# A minibinder for an STE family kinase domain

The surface our binder covers is a largely hydrophobic patch, built from several strands and their neighbouring loops, with a helix at one edge. It belongs to an STE family protein kinase catalytic domain containing protein. The binder, 69 residues long, lays an N-terminal loop and two helices across it. All the structures and binding outcomes here come from computation, and none has been measured.

The target sequence: MTTKQKSWPQLKTNGVTRTVFLVGKYAVKIPCVHHNYAMFIEGIRSNLAEGRFVGYDPRAPIARTLYSNRFGLLNIQERVRPVSRKNKLFRLSLQELCLGSDFFNRDFILDDPKPDNFGYTAENKLVKIDYGN

The starting binder: MKKAKFTREDYRTLAELMAAYFREQTRSSGGFYAAVTVVILLFALAANAKDNPEFAKDFLESLKEYFKQ

Co-folded model of the target and the binder:
């Protein structure tokens, strides 16, 4: 009998520009509708920006966007395990990612470098979750 | 090959979470943006479900029943 009831599924409403539905192996991202019109438009812009990476090189250190609606209203991204805010090794891991990445420059990786914006794949690879800035 | 492959359970769970979220937004604030988002999410999910037509049919029926409650 397991006690891991809270890891599946989840609704994330704490984002300013997007609301995220975590279902199975996927993160479904929509523009946020519970703030104001400006944040809704910014959510559209963020979805469109992530959509540019559909089909991007699988070695790149991003959580892969698998589908992006052409109007920015729906993105489907691979679900990863988010970095805990209590993770004391996060900053070191992030520096290693910046040094080892041939796919993105340092500014891209370090844009808003909160633990909330990164996660680990099933292979424990550090990837960026929110790259629609 | 790089498309999302939702299971039937994934579709049902997503529909439940979406309905709960939009029901709350309609009740507590302007429902216009929520309604628009629901319509477009349904179209986007249906478009993605072209690879899985039997699941798309079941998902849409489940969503219809959920919103009738």
């Amino acid at each position: 009998m397991t006690t891991k009831q809270k890891s599946w599924p989840q609704l994330k409403t704490n984002g300013v520009t997007r609301t995220v539905f975590l279902v199975g192996k996927y993160a479904v991202k929509i523009p946020c509708v519970h703030h104001n019109y400006a944040m809704f438009i910014e959510g559209i812009r963020s979805n469109l920006a992530e959509g540019r990476f559909v089909g991007y090189d699988p070695r790149a250190p991003i959580a892969r966007t698998l589908y992006s609606n052409r109007f920015g209203l729906l993105n489907i991204q691979e679900r990863v395990r988010p970095v805990s805010r209590k993770n004391k090794l996060f900053r070191l891991s992030l520096q290693e990612l910046c040094l080892g990445s041939d796919f993105f420059n340092r500014d891209f990786i370090l844009d808003d470098p909160k633990p909330d914006n990164f996660g680990y794949t099933a292979e424990n690879k550090l990837v960026k979750i929110d790259y629609g800035n | 090959m790089k498309k999302a492959k939702f299971t039937r359970e994934d579709y049902r769970t997503l529909a439940e979470l979406m309905a709960a979220y939009f029901r709350e937004q309609t009740r507590s604030s302007g429902g216009f943006y929520a309604a628009v988002t629901v319509v477009i999410l349904l179209f986007a999910l249906a478009a993605n479900a072209k690879d899985n037509p039997e699941f798309a049919k079941d998902f849409l029926e489940s969503l219809k029943e959920y919103f009738k409650q």

Each round changes binder residues in the best design so far, which we call the baseline.

Round 1. We begin with Glu24 to Met in helix 1 and Asn48 to Leu in helix 2. Neither old residue keeps steady contact with the target. The pair comes out ahead in the prediction and becomes the baseline. Leu48 rests against the target's Tyr67, while Met24 grazes its Leu11 and Thr13. Greasier side chains probably suit these edges of the patch.

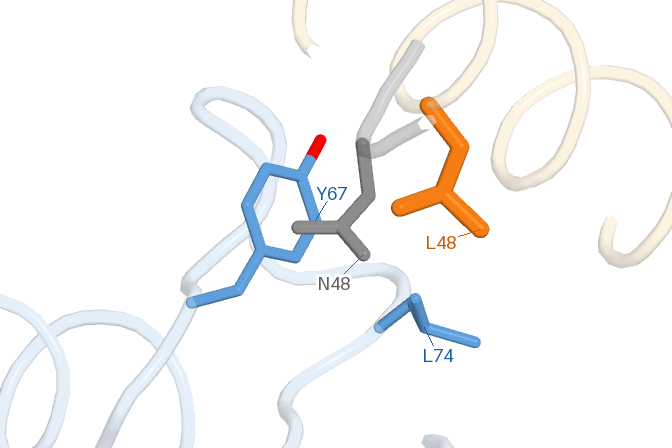
Asn48 to Leu beside the target's Tyr67 and Leu74, with the old side chain gray, the new one orange and target residues blue. Here and below, any dashes link polar atoms that lie close in one sampled model; the text goes by what most predictions agree on, which may be fewer bonds.

Round 2. Next come Leu14 to Phe, Tyr21 to Leu and Tyr33 to Trp. Leu14 sits on the target's Phe21, Val23 and Val28, and Tyr33 brushes its Val33 and His35. Tyr21 covers a broad area around the target's Phe21 and hydrogen-bonds to its Thr19 and His34. The prediction puts this variant far behind, with no reliable binding pose. Crowding at 14 or lost coverage at 21 could be responsible.

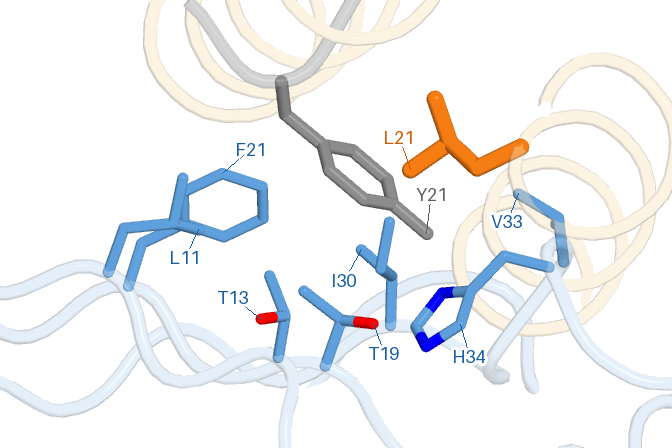
Tyr21 to Leu among the target's Leu11, Thr19, Phe21 and His34.

Round 3. Now take Leu14 to Ile, over the same target strands, and Leu48 to Val, beside the target's Tyr67. The design falls far behind in the prediction and cannot be placed with confidence. Both replacements branch close to the backbone, which suits a helix less well and may spoil the fit.

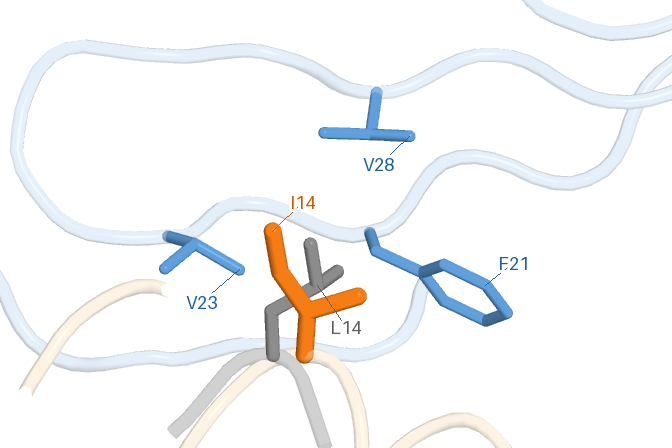
Leu14 to Ile by the target's Phe21, Val23 and Val28.

Round 4. Here we have Tyr21 to Phe, Leu48 to Val and Asp51 to Trp. Tyr21 bonds to the target's Thr19 and His34; Leu48 and Asp51 both touch its Tyr67, Asp51 with a hydrogen bond. This set comes out far behind, with no dependable predicted pose. Val48 is shared with round 3, but we cannot separate it from the lost hydroxyl or the bulky tryptophan.

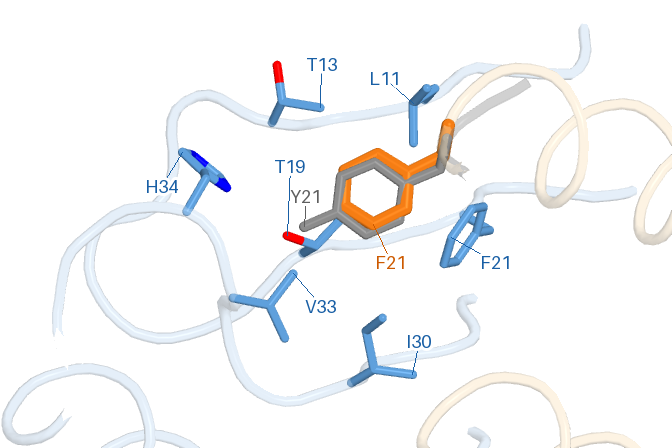
Tyr21 to Phe near the target's Thr19, Phe21, Ile30 and His34.

Round 5. The changes are Lys5 to Arg in the loop and Lys50 to Ile in helix 2. Lys5 makes a backbone hydrogen bond to the target's Tyr26, while Lys50 has no lasting contact. The prediction is about level, so the baseline stands. Arg5 keeps the bond, which presumably depends little on the side chain, and Ile50 finds no partner either.

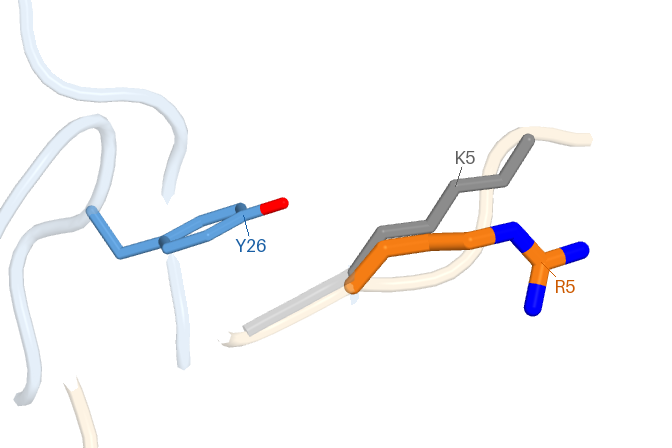
Lys5 to Arg next to the target's Tyr26.

Round 6. Consider Thr13 to Asp and Ala47 to Glu. The binder's Thr13 lies against the target's Pro9 and Val23, and Ala47 just reaches its Tyr67 and Asn69. Together they come out ahead in the prediction, and we keep both. Asp13 retains the old contacts, while Glu47 forms a salt bridge with the target's Arg70 and leans on its Phe71. The binder's Leu17 also gains the target's Pro9 and Leu11. The charge pairing may help, though it is not tested alone.

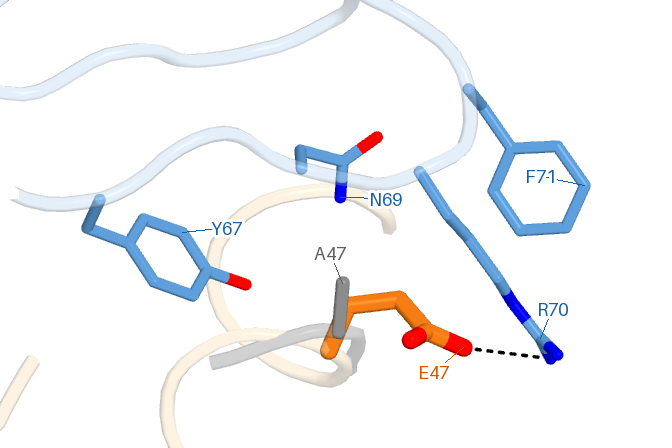
Ala47 to Glu near the target's Tyr67, Asn69, Arg70 and Phe71.

Round 7. We turn to Phe6 to Asn and Leu17 to Phe. Phe6 touches the target's Tyr26 and Ile76; Leu17 spans its Pro9, Gln10, Leu11 and Phe21. In the prediction, the variant comes out behind. The binder shifts, Asn6 loses hold, Phe17 keeps only the target's Phe21, and the loop's backbone bond disappears. A polar residue at 6 may release the loop, or the ring at 17 may displace the helix.

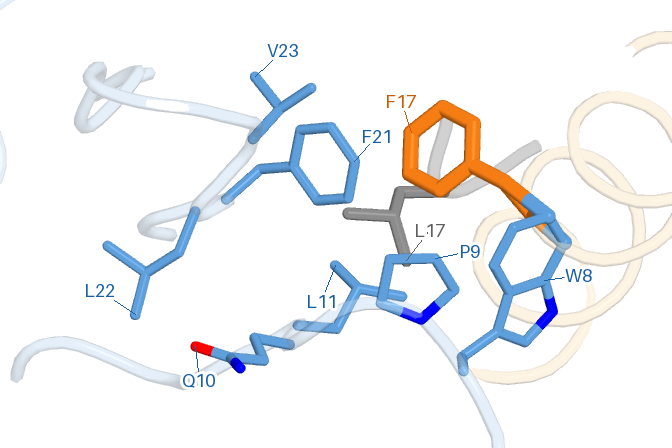
Leu17 to Phe among the target's Pro9, Gln10, Leu11 and Phe21.

Round 8. This round pairs Phe6 to Met with Leu45 to Ile. Phe6 lies on the target's Tyr26 and Ile76, and Leu45 skims its Leu74. The result is ahead in the prediction and becomes our baseline. Met6 keeps Tyr26, and Ile45 has no steady contact. Elsewhere some contacts fade, while the binder's Ala4, Phe32 and Thr37 gain the target's Leu66, Tyr37 and Val33, respectively. The changed residues' own contacts do not explain the gain.

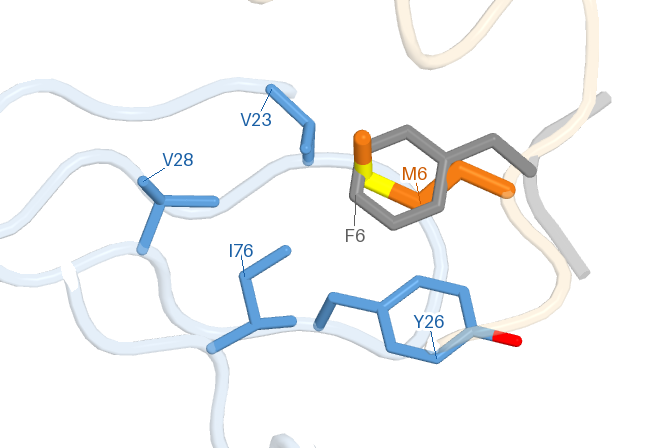
Phe6 to Met by the target's Val23, Tyr26, Val28 and Ile76.

Round 9. Now we try Ala4 to Ile and Thr37 to Ala. Ala4 nestles among the target's Tyr26, Leu66 and Ile76, while Thr37 meets its Val33. The prediction places the pair behind. Ile4 adds the target's Tyr67, but Ala37 hardly reaches Val33, and the binder's Phe32 loses the target's Tyr37. Looser packing along helix 2 may outweigh the extra loop contact.

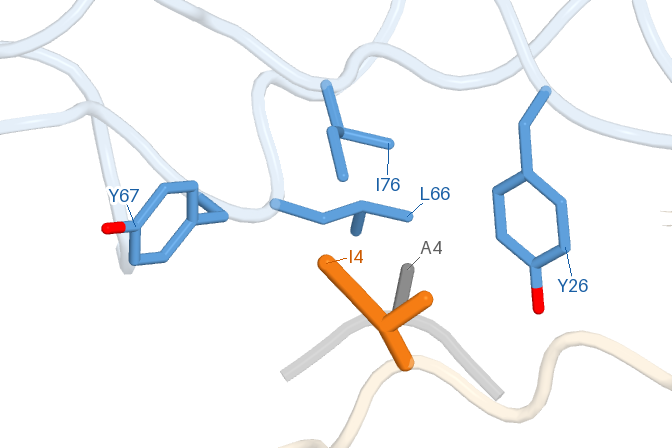
Ala4 to Ile among the target's Tyr26, Leu66, Tyr67 and Ile76.

Round 10. Take Tyr21 to Trp, Tyr33 to Met and Ile40 to Val. Tyr21 still bonds to the target's Thr19 and His34. Tyr33 touches its Asn36 and bonds to the backbone of its His35, and Ile40 meets its Val33, Phe40 and Leu73. The trio comes out ahead in the prediction and is carried forward. Trp21 covers the target's Leu11, Phe21 and Ile30, Met33 lies along its Val33, Asn36 and Tyr37, and Val40 keeps its Phe40. Those hydrogen bonds are gone, so a better hydrophobic fit may compensate.

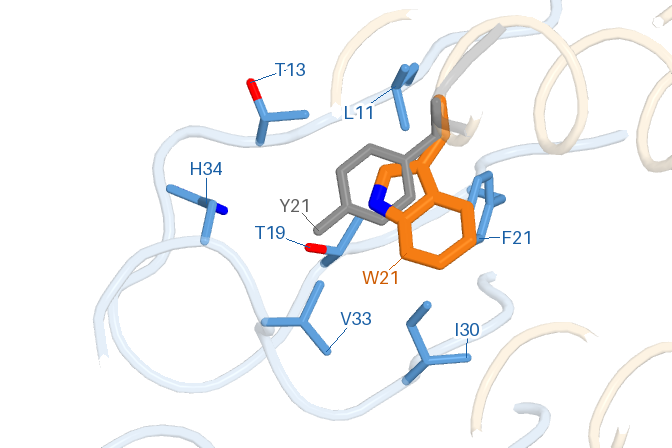
Tyr21 to Trp among the target's Leu11, Thr19, Phe21, Ile30 and His34.

Round 11. Next are Lys5 to His, at the backbone bond to the target's Tyr26, and Ala34 to Gly, at a helix 2 position without steady contact. Neither design leads in the prediction, and we keep the baseline. His5 preserves the bond and Gly34 stays clear of the target, which likely explains the tie.

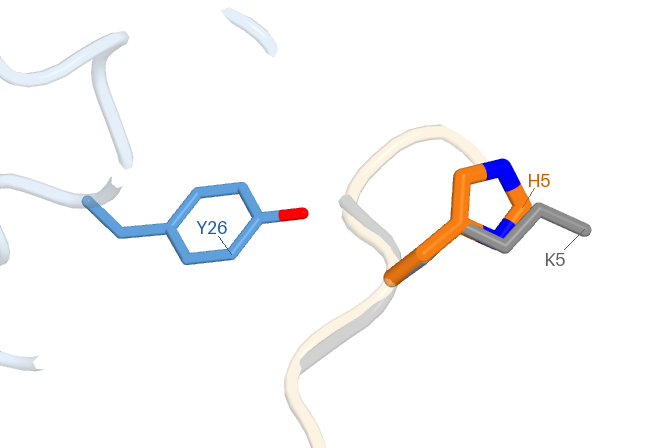
Lys5 to His beside the target's Tyr26.

Round 12. We make Leu17 to Tyr and Met33 to Phe. Leu17 touches the target's Pro9, Gln10 and Phe21, and Met33 its Val33, Asn36 and Tyr37. Far behind is where the prediction leaves this pair, without a trustworthy pose. Either rigid ring might fit poorly, although earlier baselines accommodate tyrosine at 33.

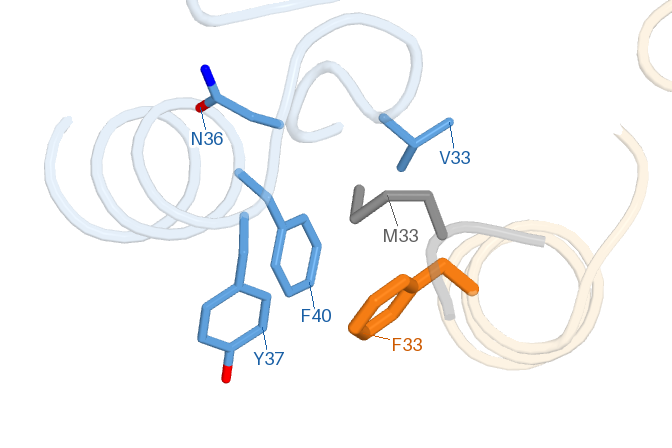
Met33 to Phe near the target's Val33, Asn36, Tyr37 and Phe40.

Round 13. Here Lys5 to Glu accompanies Leu17 to Phe. Lys5 bonds through its backbone to the target's Tyr26, and Leu17 rests on its Pro9, Gln10 and Phe21. The variant comes out far behind in the prediction, its placement uncertain. An aromatic residue at 17 is again a suspect, but the reversed charge at 5 could also matter.

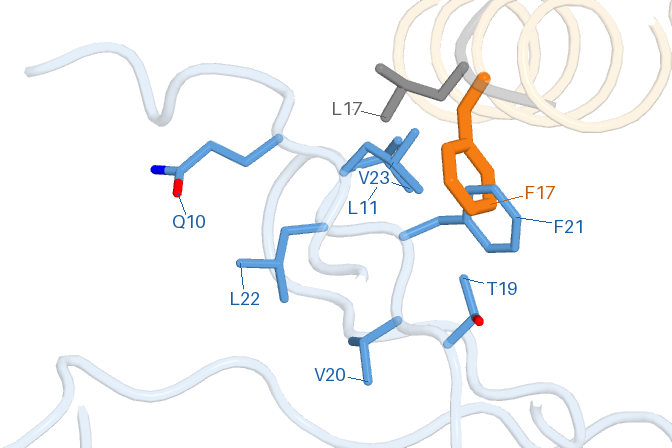
Leu17 to Phe by the target's Gln10, Leu11, Phe21 and Val23.

Round 14. The changes are Met6 to Leu, against the target's Tyr26, and Thr37 to Trp, against its Val33. The prediction has them far behind. Leu6 keeps Tyr26, and Trp37 spreads over the target's Phe21, Ile30 and Val33. However, the binder moves, and its Phe32 and Met33 both lose the target's Tyr37. The large ring may wedge that end of helix 2 away.

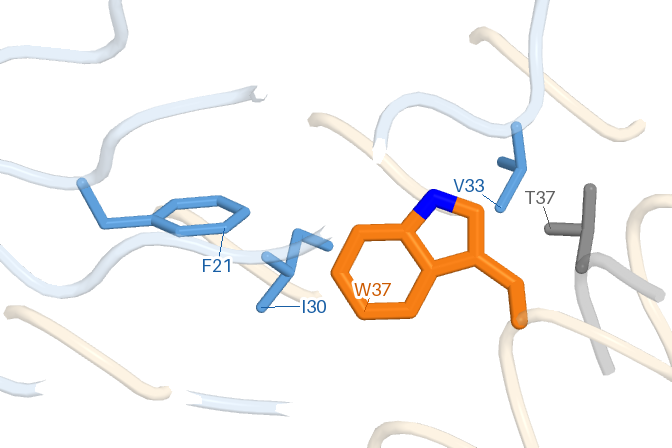
Thr37 to Trp against the target's Phe21, Ile30 and Val33.

Round 15. Consider Met24 to Phe and Val36 to Phe. Met24 lightly touches the target's Leu11 and Thr13, and Val36 sits on its Phe40. This design comes out behind in the prediction. Phe24 makes no stable contact, while Phe36 adds the target's Tyr37 and the binder's Met33 loses it. The new ring may simply be competing with its neighbour.

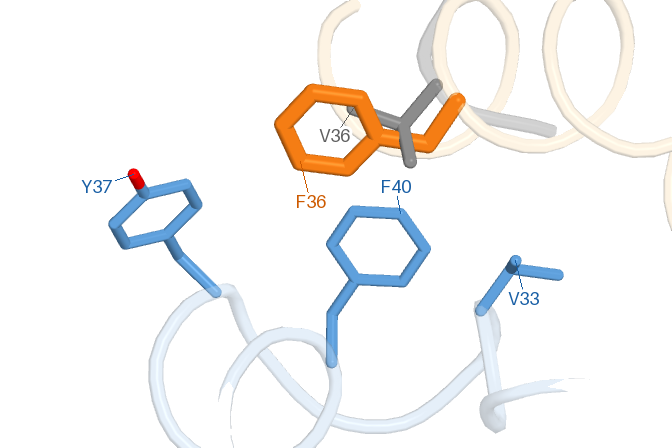
Val36 to Phe near the target's Val33, Tyr37 and Phe40.

Round 16. Now come Met18 to Glu and Met33 to Ile. Met18 lies on the target's Phe21, and Met33 on its Val33, Asn36 and Tyr37. The pair lands far behind in the prediction, and no convincing pose emerges. Burying a charge against phenylalanine would be costly, and isoleucine may lack methionine's reach.

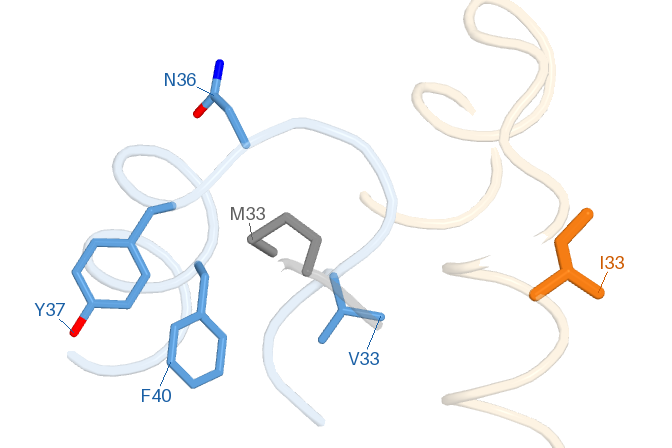
Met33 to Ile by the target's Val33, Asn36, Tyr37 and Phe40.

Round 17. We try Leu17 to Asn and Met24 to Trp. Leu17 contacts the target's Pro9, Gln10 and Phe21, while Met24 grazes its Leu11 and Thr13. The prediction puts the variant behind. Trp24 finds the target's Trp8 and Pro9, but Asn17 only skims the surface, and the binder's Trp21 loses the target's Leu11. Asparagine probably fills leucine's hydrophobic niche poorly.

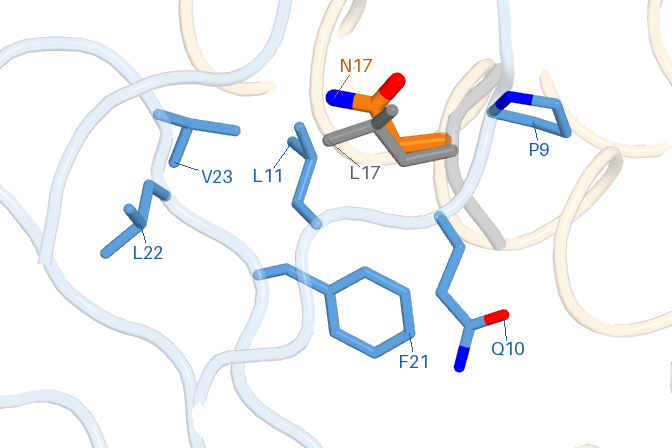
Leu17 to Asn among the target's Pro9, Phe21, Leu22 and Val23.

Round 18. Take Leu17 to Ile and Phe43 to Arg. Leu17 meets the target's Pro9, Gln10 and Phe21, and Phe43 its Asn69, Phe71 and Leu73. These come out far behind in the prediction. Ile17 loses Gln10, and Arg43 keeps only Leu73. Altered branching at 17 or a charge replacing the ring at 43 could each weaken the packing.

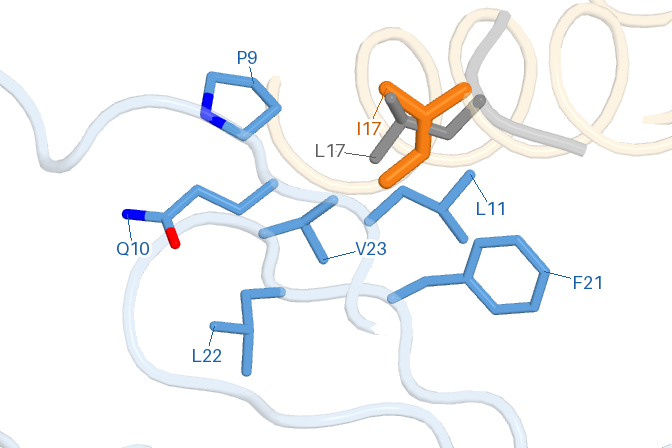
Leu17 to Ile near the target's Pro9, Gln10, Leu11 and Phe21.

The best design is the one from round 10, which also carries the changes from rounds 1, 6 and 8. It comes out far ahead of the start in the prediction, with a confidently modelled interface.

Its sequence: MKKAKMTREDYRDLAELMAAWFRMQTRSSGGFMAAVTVVVLLFAIAELAKDNPEFAKDFLESLKEYFKQ

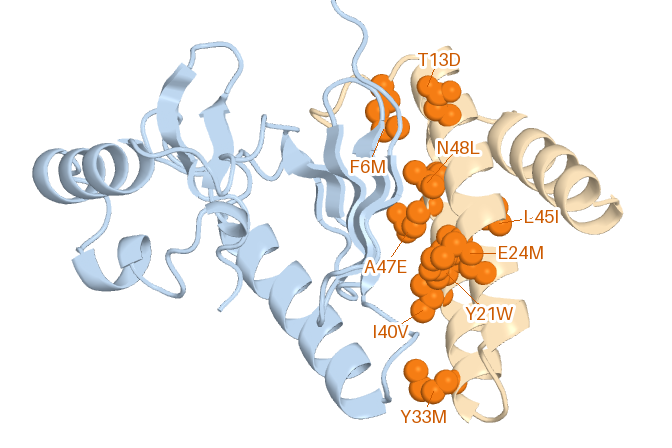
The final complex, with the target pale blue, the binder pale orange and side chains that differ from the start as orange spheres.

So what does this target want? Because changes always come in groups, preferences at single positions are inferences. The predictions favor hydrophobic cover around the target's Phe21, supplied by the binder's Leu14, Leu17, Met18 and Trp21. Every variant replacing Leu17, whether with an aromatic, polar or differently branched residue, falls behind.

On helix 2, they favor flexible Met33 and modest side chains at 36, 37 and 40, facing the target's Val33, Tyr37 and Phe40. Further along, they favor a ring at 43 against the target's Phe71 and Leu73, and leucine at 48 by its Leu74. Glu47 offers a polar partner at the rim, ending up hydrogen-bonded to the target's Tyr67. In the loop, small Ala4 and flexible Met6 flank a backbone bond to the target's Tyr26, which Lys, Arg or His at 5 can all provide.

The predictions argue against charges on the hydrophobic patch, valine at 48, and added bulk that gains contacts while dislodging its neighbours.